Engineer: How does a small helical protein grip a helical surface where greasy side chains alternate with polar and charged ones? Our target is a methyl-accepting chemotaxis protein from Lacrimispora saccharolytica, and the binder is a 94-residue minibinder.

Target: MQIYETIQQMRQAIDEITTAAGEGAQGTTDIATRVTDIASKTDDVLHQSMENQKSAEKLDEMVGFFQL

Starting binder: SPAMQRLIRAAKALAKYLLAKSREVIANIRDLMDNPDLRPLLLKVAKQNAAAADKIARKLRSRYGGSDDPDVQETIAVVEEIADEWKEAIGELQ

The two are predicted to dock like this:
């Protein structure tokens, strides 16, 4: 009957929309993971660079006291 | 003097430590440099570290470059390598 064919076509369209929505949600999650990873590595660069500056300042002080 | 030799060896050890730590930061910069919004920050970090190492390298070379002490010469070489690696990172970021 015609109405059963229409219902089946609607089910297929709903499945395709659901799949597309799932793919969009996965894409958003991947972006959030990438942003979190970038933020973590950026914080590491800044923190490590601050520690490097402290070490360089100490080294500069030490070499300033050489008596050769 | 034994105290001066201890200071020189400590400075050498600190320079080697700083080289290793600089390489860790540079590796992280290389991982991040594909992000154009981060490029100005990464470049600022690299320039600050290059300037700090270059200042120390110039001081060492200017004052102590003629020293016969192998620990002094190694310290100079290590600090110059630190400066060179940061300058290379600057070139990659520009």
């Amino acid at each position: 009957m015609q109405i059963y064919e229409t219902i089946q076509q609607m089910r297929q369209a709903i499945d395709e929309i659901t799949t597309a929505a799932g793919e969009g949600a996965q894409g958003t999650t991947d972006i959030a993971t990438r942003v979190t990873d970038i933020a973590s590595k950026t914080d590491d660069v800044l923190h490590q660079s601050m520690e490097n500056q402290k070490s360089a300042e100490k080294l500069d002080e030490m070499v300033g006291f050489f008596q050769l | 003097s034994p105290a001066m030799q201890r200071l020189i060896r400590a400075a050498k050890a600190l320079a080697k430590y700083l080289l290793a730590k600089s390489r860790e930061v540079i590796a992280n910069i290389r991982d991040l440099m594909d992000n154009p919004d981060l490029r100005p920050l990464l470049l600022k970090v690299a320039k600050q570290n290059a300037a700090a190492a270059d200042k120390i390298a110039r001081k060492l070379r200017s004052r102590y470059g003629g020293s016969d002490d192998p620990d002094v010469q190694e310290t100079i070489a290590v600090v110059e390598e630190i400066a060179d690696e940061w300058k290379e990172a600057i070139g990659e970021l520009q």

Analyst: It has to bury the greasy groups while leaving the polar ones partners or water. All structures and binding effects here come from computation, not measurement.

Engineer: True or false: Ala11→Arg + Leu14→Lys would outperform the starting binder.

Analyst: False, it is predicted to do far worse, with no reliable bound arrangement. In the binder's first helix, Ala11 nestles against target Met62 and Phe66, and Leu14 against Lys58 and Leu59. Long cations probably suit this largely greasy patch poorly, though either edit could be responsible.

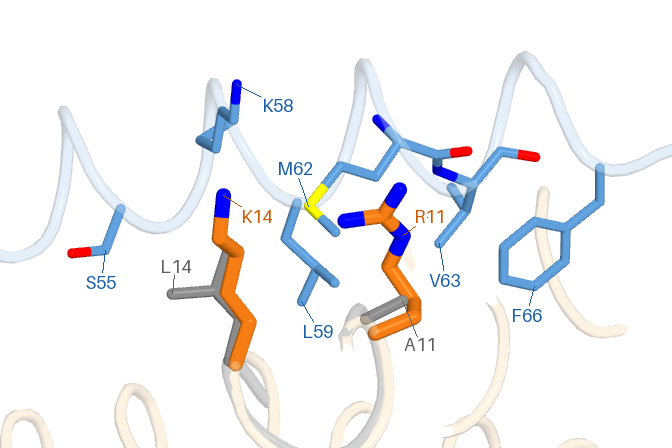
Ala11→Arg + Leu14→Lys overlaid on the earlier pose near target Leu59, Met62 and Phe66, with old side chains gray, new ones orange and target residues blue. In every panel, a dashed line is a polar contact in that particular model; only those that persist from model to model count as bonds in the text.

Engineer: Does the Ala11→Gly + Tyr64→Arg mutant hold on as well as before?

Analyst: No, its predicted hold is weaker and its placement uncertain. Tyr64, in the second helix, lies against target Phe66 and Leu68 and hydrogen-bonds to the backbone of Val63 and Phe66. Arginine gives up that ring, while glycine removes a methyl and tends to loosen helices. Both could contribute.

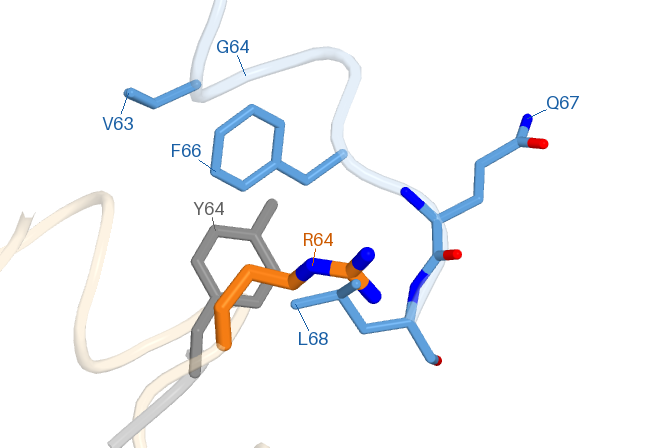
Tyr64→Arg overlaid on the earlier pose near target Val63, Phe66 and Leu68.

Engineer: My colleague thinks Ala10→Glu + Lys59→Met binds more poorly. Is that true?

Analyst: Yes, far more poorly by prediction, with no dependable docking. Binder Ala10 only grazes target Met62, but binder Lys59 forms a salt bridge with target Asp60. Methionine cannot pair with that acid, a plausible cost, although the added glutamate may matter too.

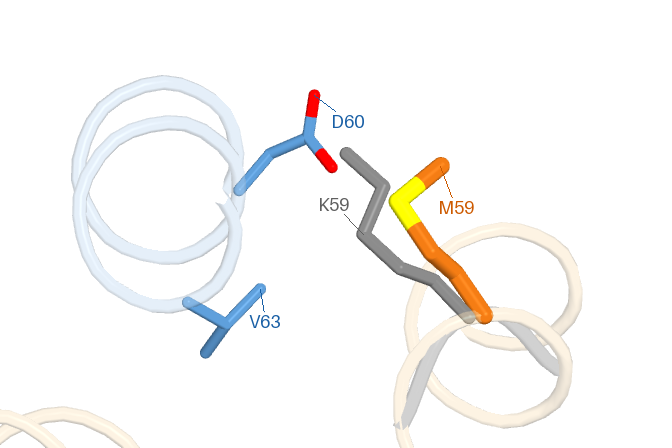
Lys59→Met overlaid on the earlier pose beside target Asp60 and Val63.

Engineer: Give me a call on Trp86→Phe: keep, cut or indifferent?

Analyst: Cut; predicted binding worsens and the placement becomes unclear. Trp86, in the third helix, just brushes target Asn52, which hardly explains the loss. Perhaps the larger ring supports the binder's fold.

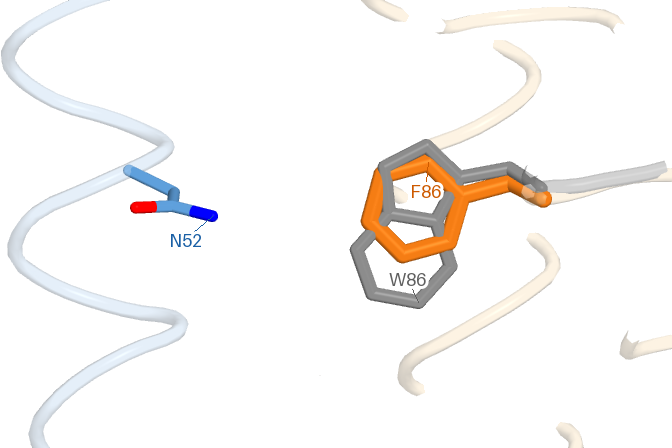
Trp86→Phe overlaid on the earlier pose near target Asn52.

Engineer: True or false: Asn49→Gln + Asp69→Asn would beat the starting binder.

Analyst: True, predicted binding improves, making this the best design so far, and both edits carry forward. Asn49, in the second helix, hydrogen-bonds to target Ser49; the longer glutamine bonds to that serine's backbone. Binder loop residue 69 sheds a charge but has no lasting target contact in either form. Neither edit can take sole credit.

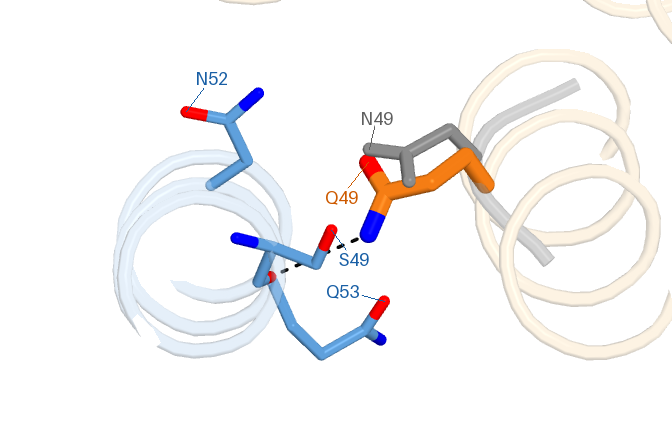
Asn49→Gln beside target Ser49, Asn52 and Gln53.

Engineer: Does the Tyr64→Phe mutant keep as good a grip?

Analyst: No, it is predicted to hold less well. The ring still meets target Phe66 and Leu68, but the hydrogen bond to the Val63 backbone disappears. Binder Lys59 and Leu60 gain contacts with target Val63 and Phe66, respectively, without making up the loss. I infer that the hydroxyl matters.

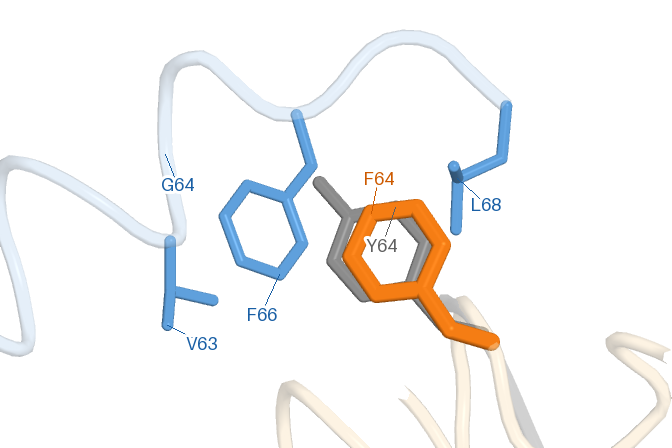
Tyr64→Phe beside target Val63, Phe66 and Leu68.

Engineer: Is my colleague right to expect poorer binding from Asn28→Leu + Val72→Met?

Analyst: Yes, the prediction is far poorer, and no trustworthy complex emerges. Asn28, in the first helix, skims target Asp44, Val45 and Gln48; Val72, in the third, rests against Leu68. Leucine may dislike those mostly polar neighbors, or methionine may fit badly.

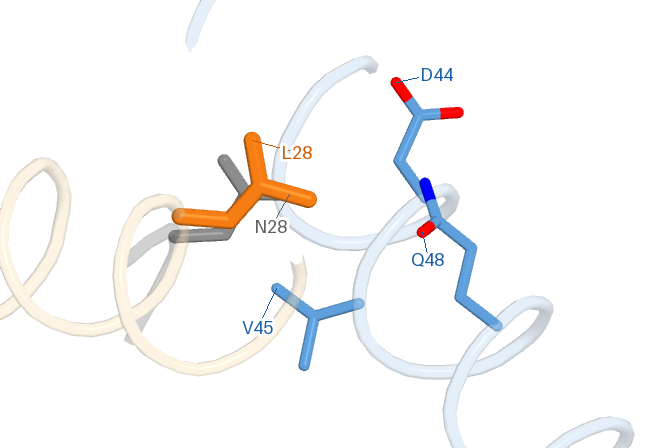
Asn28→Leu near target Asp44, Val45 and Gln48.

Engineer: What is your call on Lys59→His?

Analyst: Cut; predicted binding falls sharply, leaving the docking unresolved. Histidine is shorter and mostly neutral, so it is a poor substitute in the salt bridge to target Asp60. Like the methionine mutant, this suggests a need for a long, positive side chain.

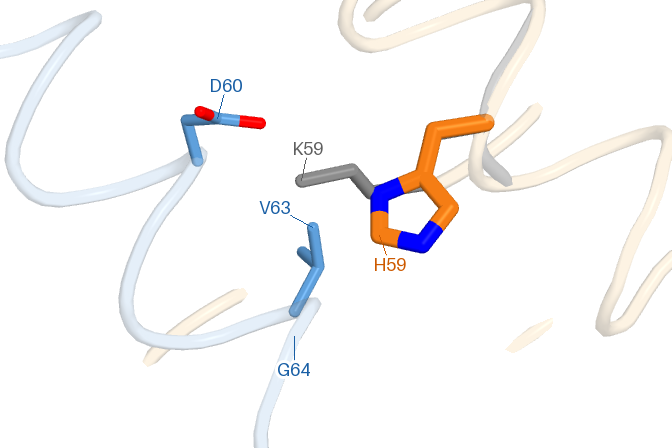
Lys59→His overlaid on the earlier pose near target Asp60 and Val63.

Engineer: True or false: Val45→Ile + Ala50→Phe would outperform the best design so far.

Analyst: True, it is predicted to bind better, and both second-helix edits stay. Binder residue 45 lightly touches target Val45, Leu46 and Ser49 before and after, while residue 50 has no persistent target contact. The contacts leave this gain unexplained.

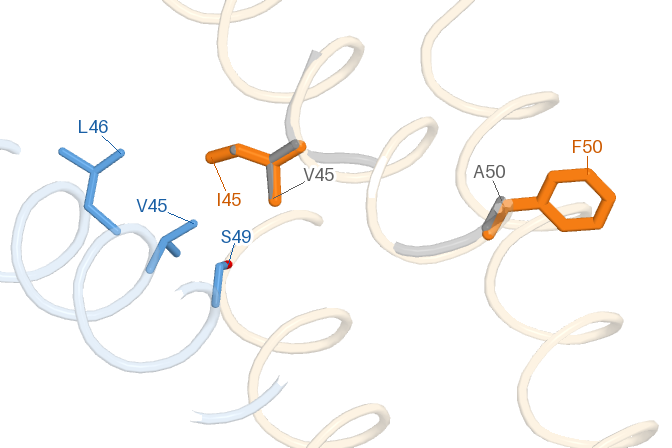
Val45→Ile + Ala50→Phe with target Val45, Leu46 and Ser49.

Engineer: Does the Ile56→Ala mutant hold on equally well?

Analyst: No, its predicted hold is far weaker, with no convincing placement. Ile56 reaches from the second helix across target Ala56, Leu59 and Asp60. A lone methyl probably leaves that surface poorly covered.

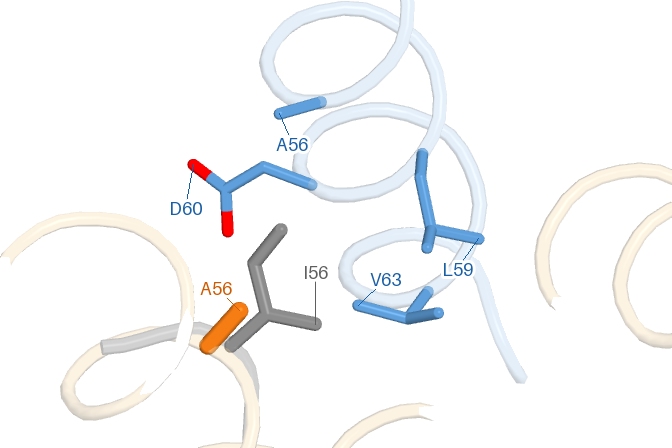
Ile56→Ala overlaid on the earlier pose near target Ala56, Leu59 and Asp60.

Engineer: My colleague suspects Ile8→Phe + Leu41→Glu weakens binding. Your opinion?

Analyst: The prediction agrees. In the first helix, Phe8 keeps isoleucine's contact with target Phe66. In the second, Leu41 lies against target Leu46, whereas Glu41 meets Gln9 and Met10 instead. Binder Asp31 and Leu60 gain contacts, but Ala11 loses target Met62, Val72 loses Leu68, and Asn28 loses a hydrogen bond to Gln48. A charge facing leucine may unsettle the interface, though the edits cannot be separated.

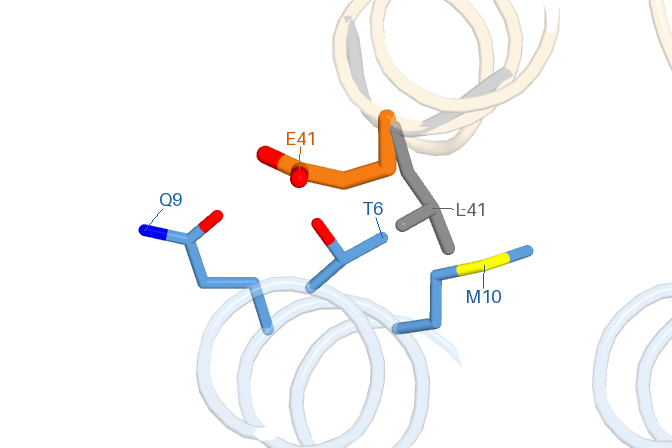
Leu41→Glu near target Thr6, Gln9 and Met10, with the old binder overlaid on the new pose.

Engineer: Keep, cut or indifferent on Ala15→Leu + Ala52→Leu?

Analyst: Cut; predicted binding is far worse and the bound position uncertain. Ala15, in the first helix, grazes target Leu59, and Ala52, in the second, grazes Gln53 and Ala56. One or both sites may lack room for leucine.

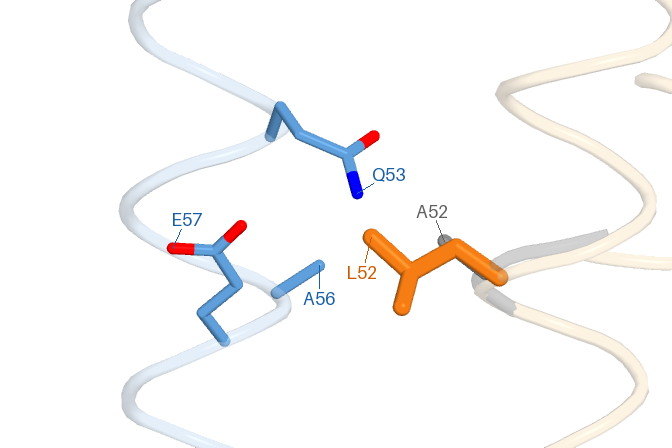
Ala52→Leu overlaid on the earlier pose near target Gln53, Ala56 and Glu57.

Engineer: True or false: Asp31→Asn + Leu60→His would beat the best design so far.

Analyst: False, it falls far behind in the prediction. Neutralizing Asp31, in the first helix, removes its salt bridge with target Lys41. In the second helix, His60 keeps leucine's contact with target Val63 and adds Phe66. Binder Tyr64 gains a bond to the Phe66 backbone, while Ile29 loses target Val45. The lost charge pair or a polar ring among greasy groups could outweigh the additions.

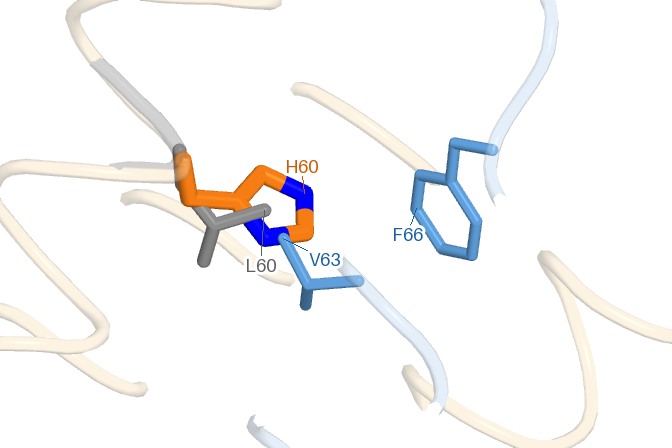
Leu60→His beside target Val63 and Phe66, with the old binder overlaid on the new pose.

Engineer: Does the Leu7→Met mutant hold the target just as well?

Analyst: No, less well by prediction. Leu7, in the first helix, touches target Met62, Phe65 and Phe66, while methionine retains only Phe65. Both are hydrophobic, so leucine's branched shape seems to be the advantage.

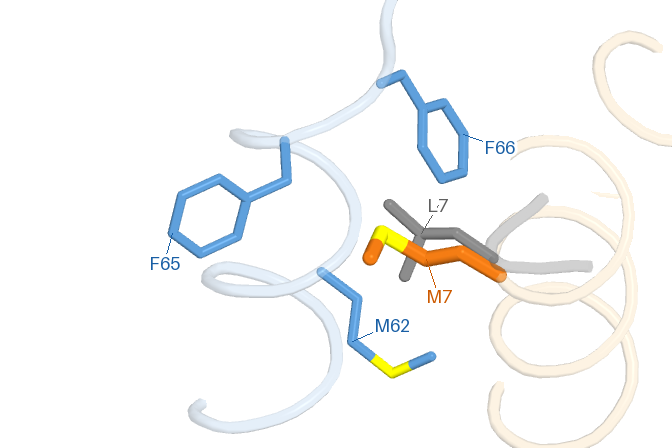
Leu7→Met beside target Met62, Phe65 and Phe66.

Engineer: Is Val25→Leu a poorer binder, as my colleague thinks?

Analyst: No, it is predicted to bind more strongly and becomes the best design so far. Val25, in the first helix, rests against target Gln48; leucine also reaches Val45 and Ser49. That wider coverage, perhaps with leucine's greater liking for helices, seems to outweigh binder Ile29 losing target Val45 and Leu32 losing Ile38.

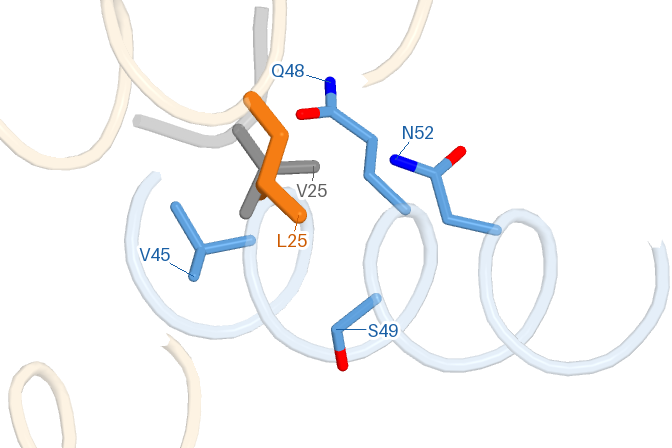
Val25→Leu beside target Val45, Gln48 and Ser49.

Engineer: And your call on Ala11→Lys?

Analyst: Cut; predicted binding drops steeply, with no credible docking. Alanine's methyl sits against target Met62 and Phe66, where lysine would probably bring crowding and a buried charge. Together with the arginine and glycine mutants, which both carry second edits, this suggests a snug nonpolar site.

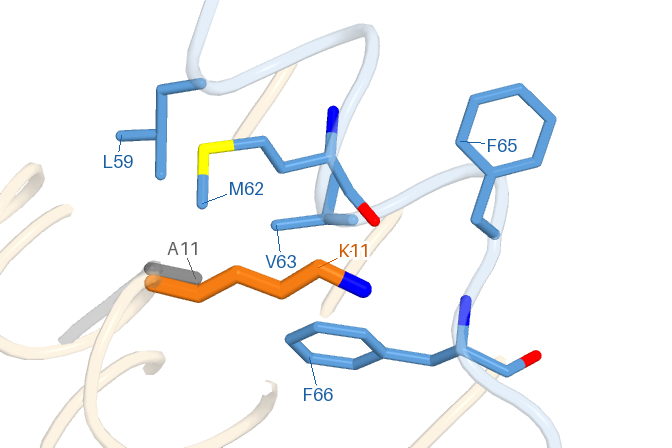
Ala11→Lys overlaid on the earlier pose near target Met62, Phe65 and Phe66.

Engineer: Which design comes out best overall?

Analyst: The one carrying Val25→Leu + Val45→Ile + Asn49→Gln + Ala50→Phe + Asp69→Asn. It is predicted to bind far better than the start, with a confidently modelled interface.

Final binder: SPAMQRLIRAAKALAKYLLAKSRELIANIRDLMDNPDLRPLLLKIAKQQFAAADKIARKLRSRYGGSDNPDVQETIAVVEEIADEWKEAIGELQ

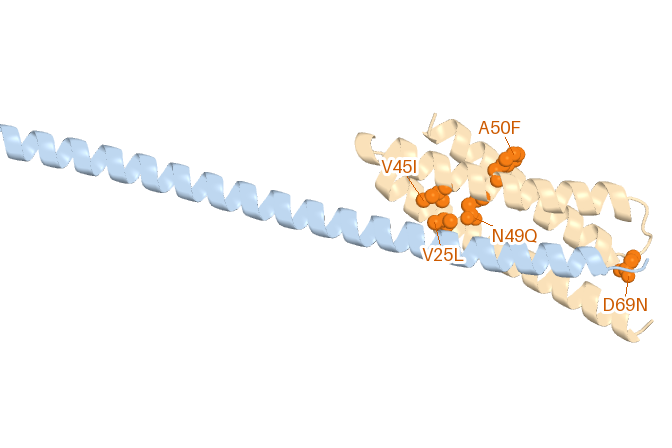
The whole final complex, with the target pale blue, the binder pale orange and side chains that differ from the start as orange spheres.

Engineer: So what does this target want from a binder?

Analyst: The predictions favor fitted nonpolar side chains around target Leu59, Met62, Phe65 and Phe66: branched Leu7, small Ala11 and bulky Ile56. Further along, Leu25 covers target Val45, Gln48 and Ser49. They also favor specific polar partners, with binder Lys59 for target Asp60 and the Tyr64 hydroxyl for the Val63 backbone.

Paired edits give weaker support for binder Asp31 opposite target Lys41, Gln49 at target Ser49, and leucines at binder positions 14, 41 and 60. The predictions argue against putting charges into the greasy patches, breaking the salt bridges, enlarging Ala15 and Ala52 together, or shrinking Trp86, even though it scarcely meets the target.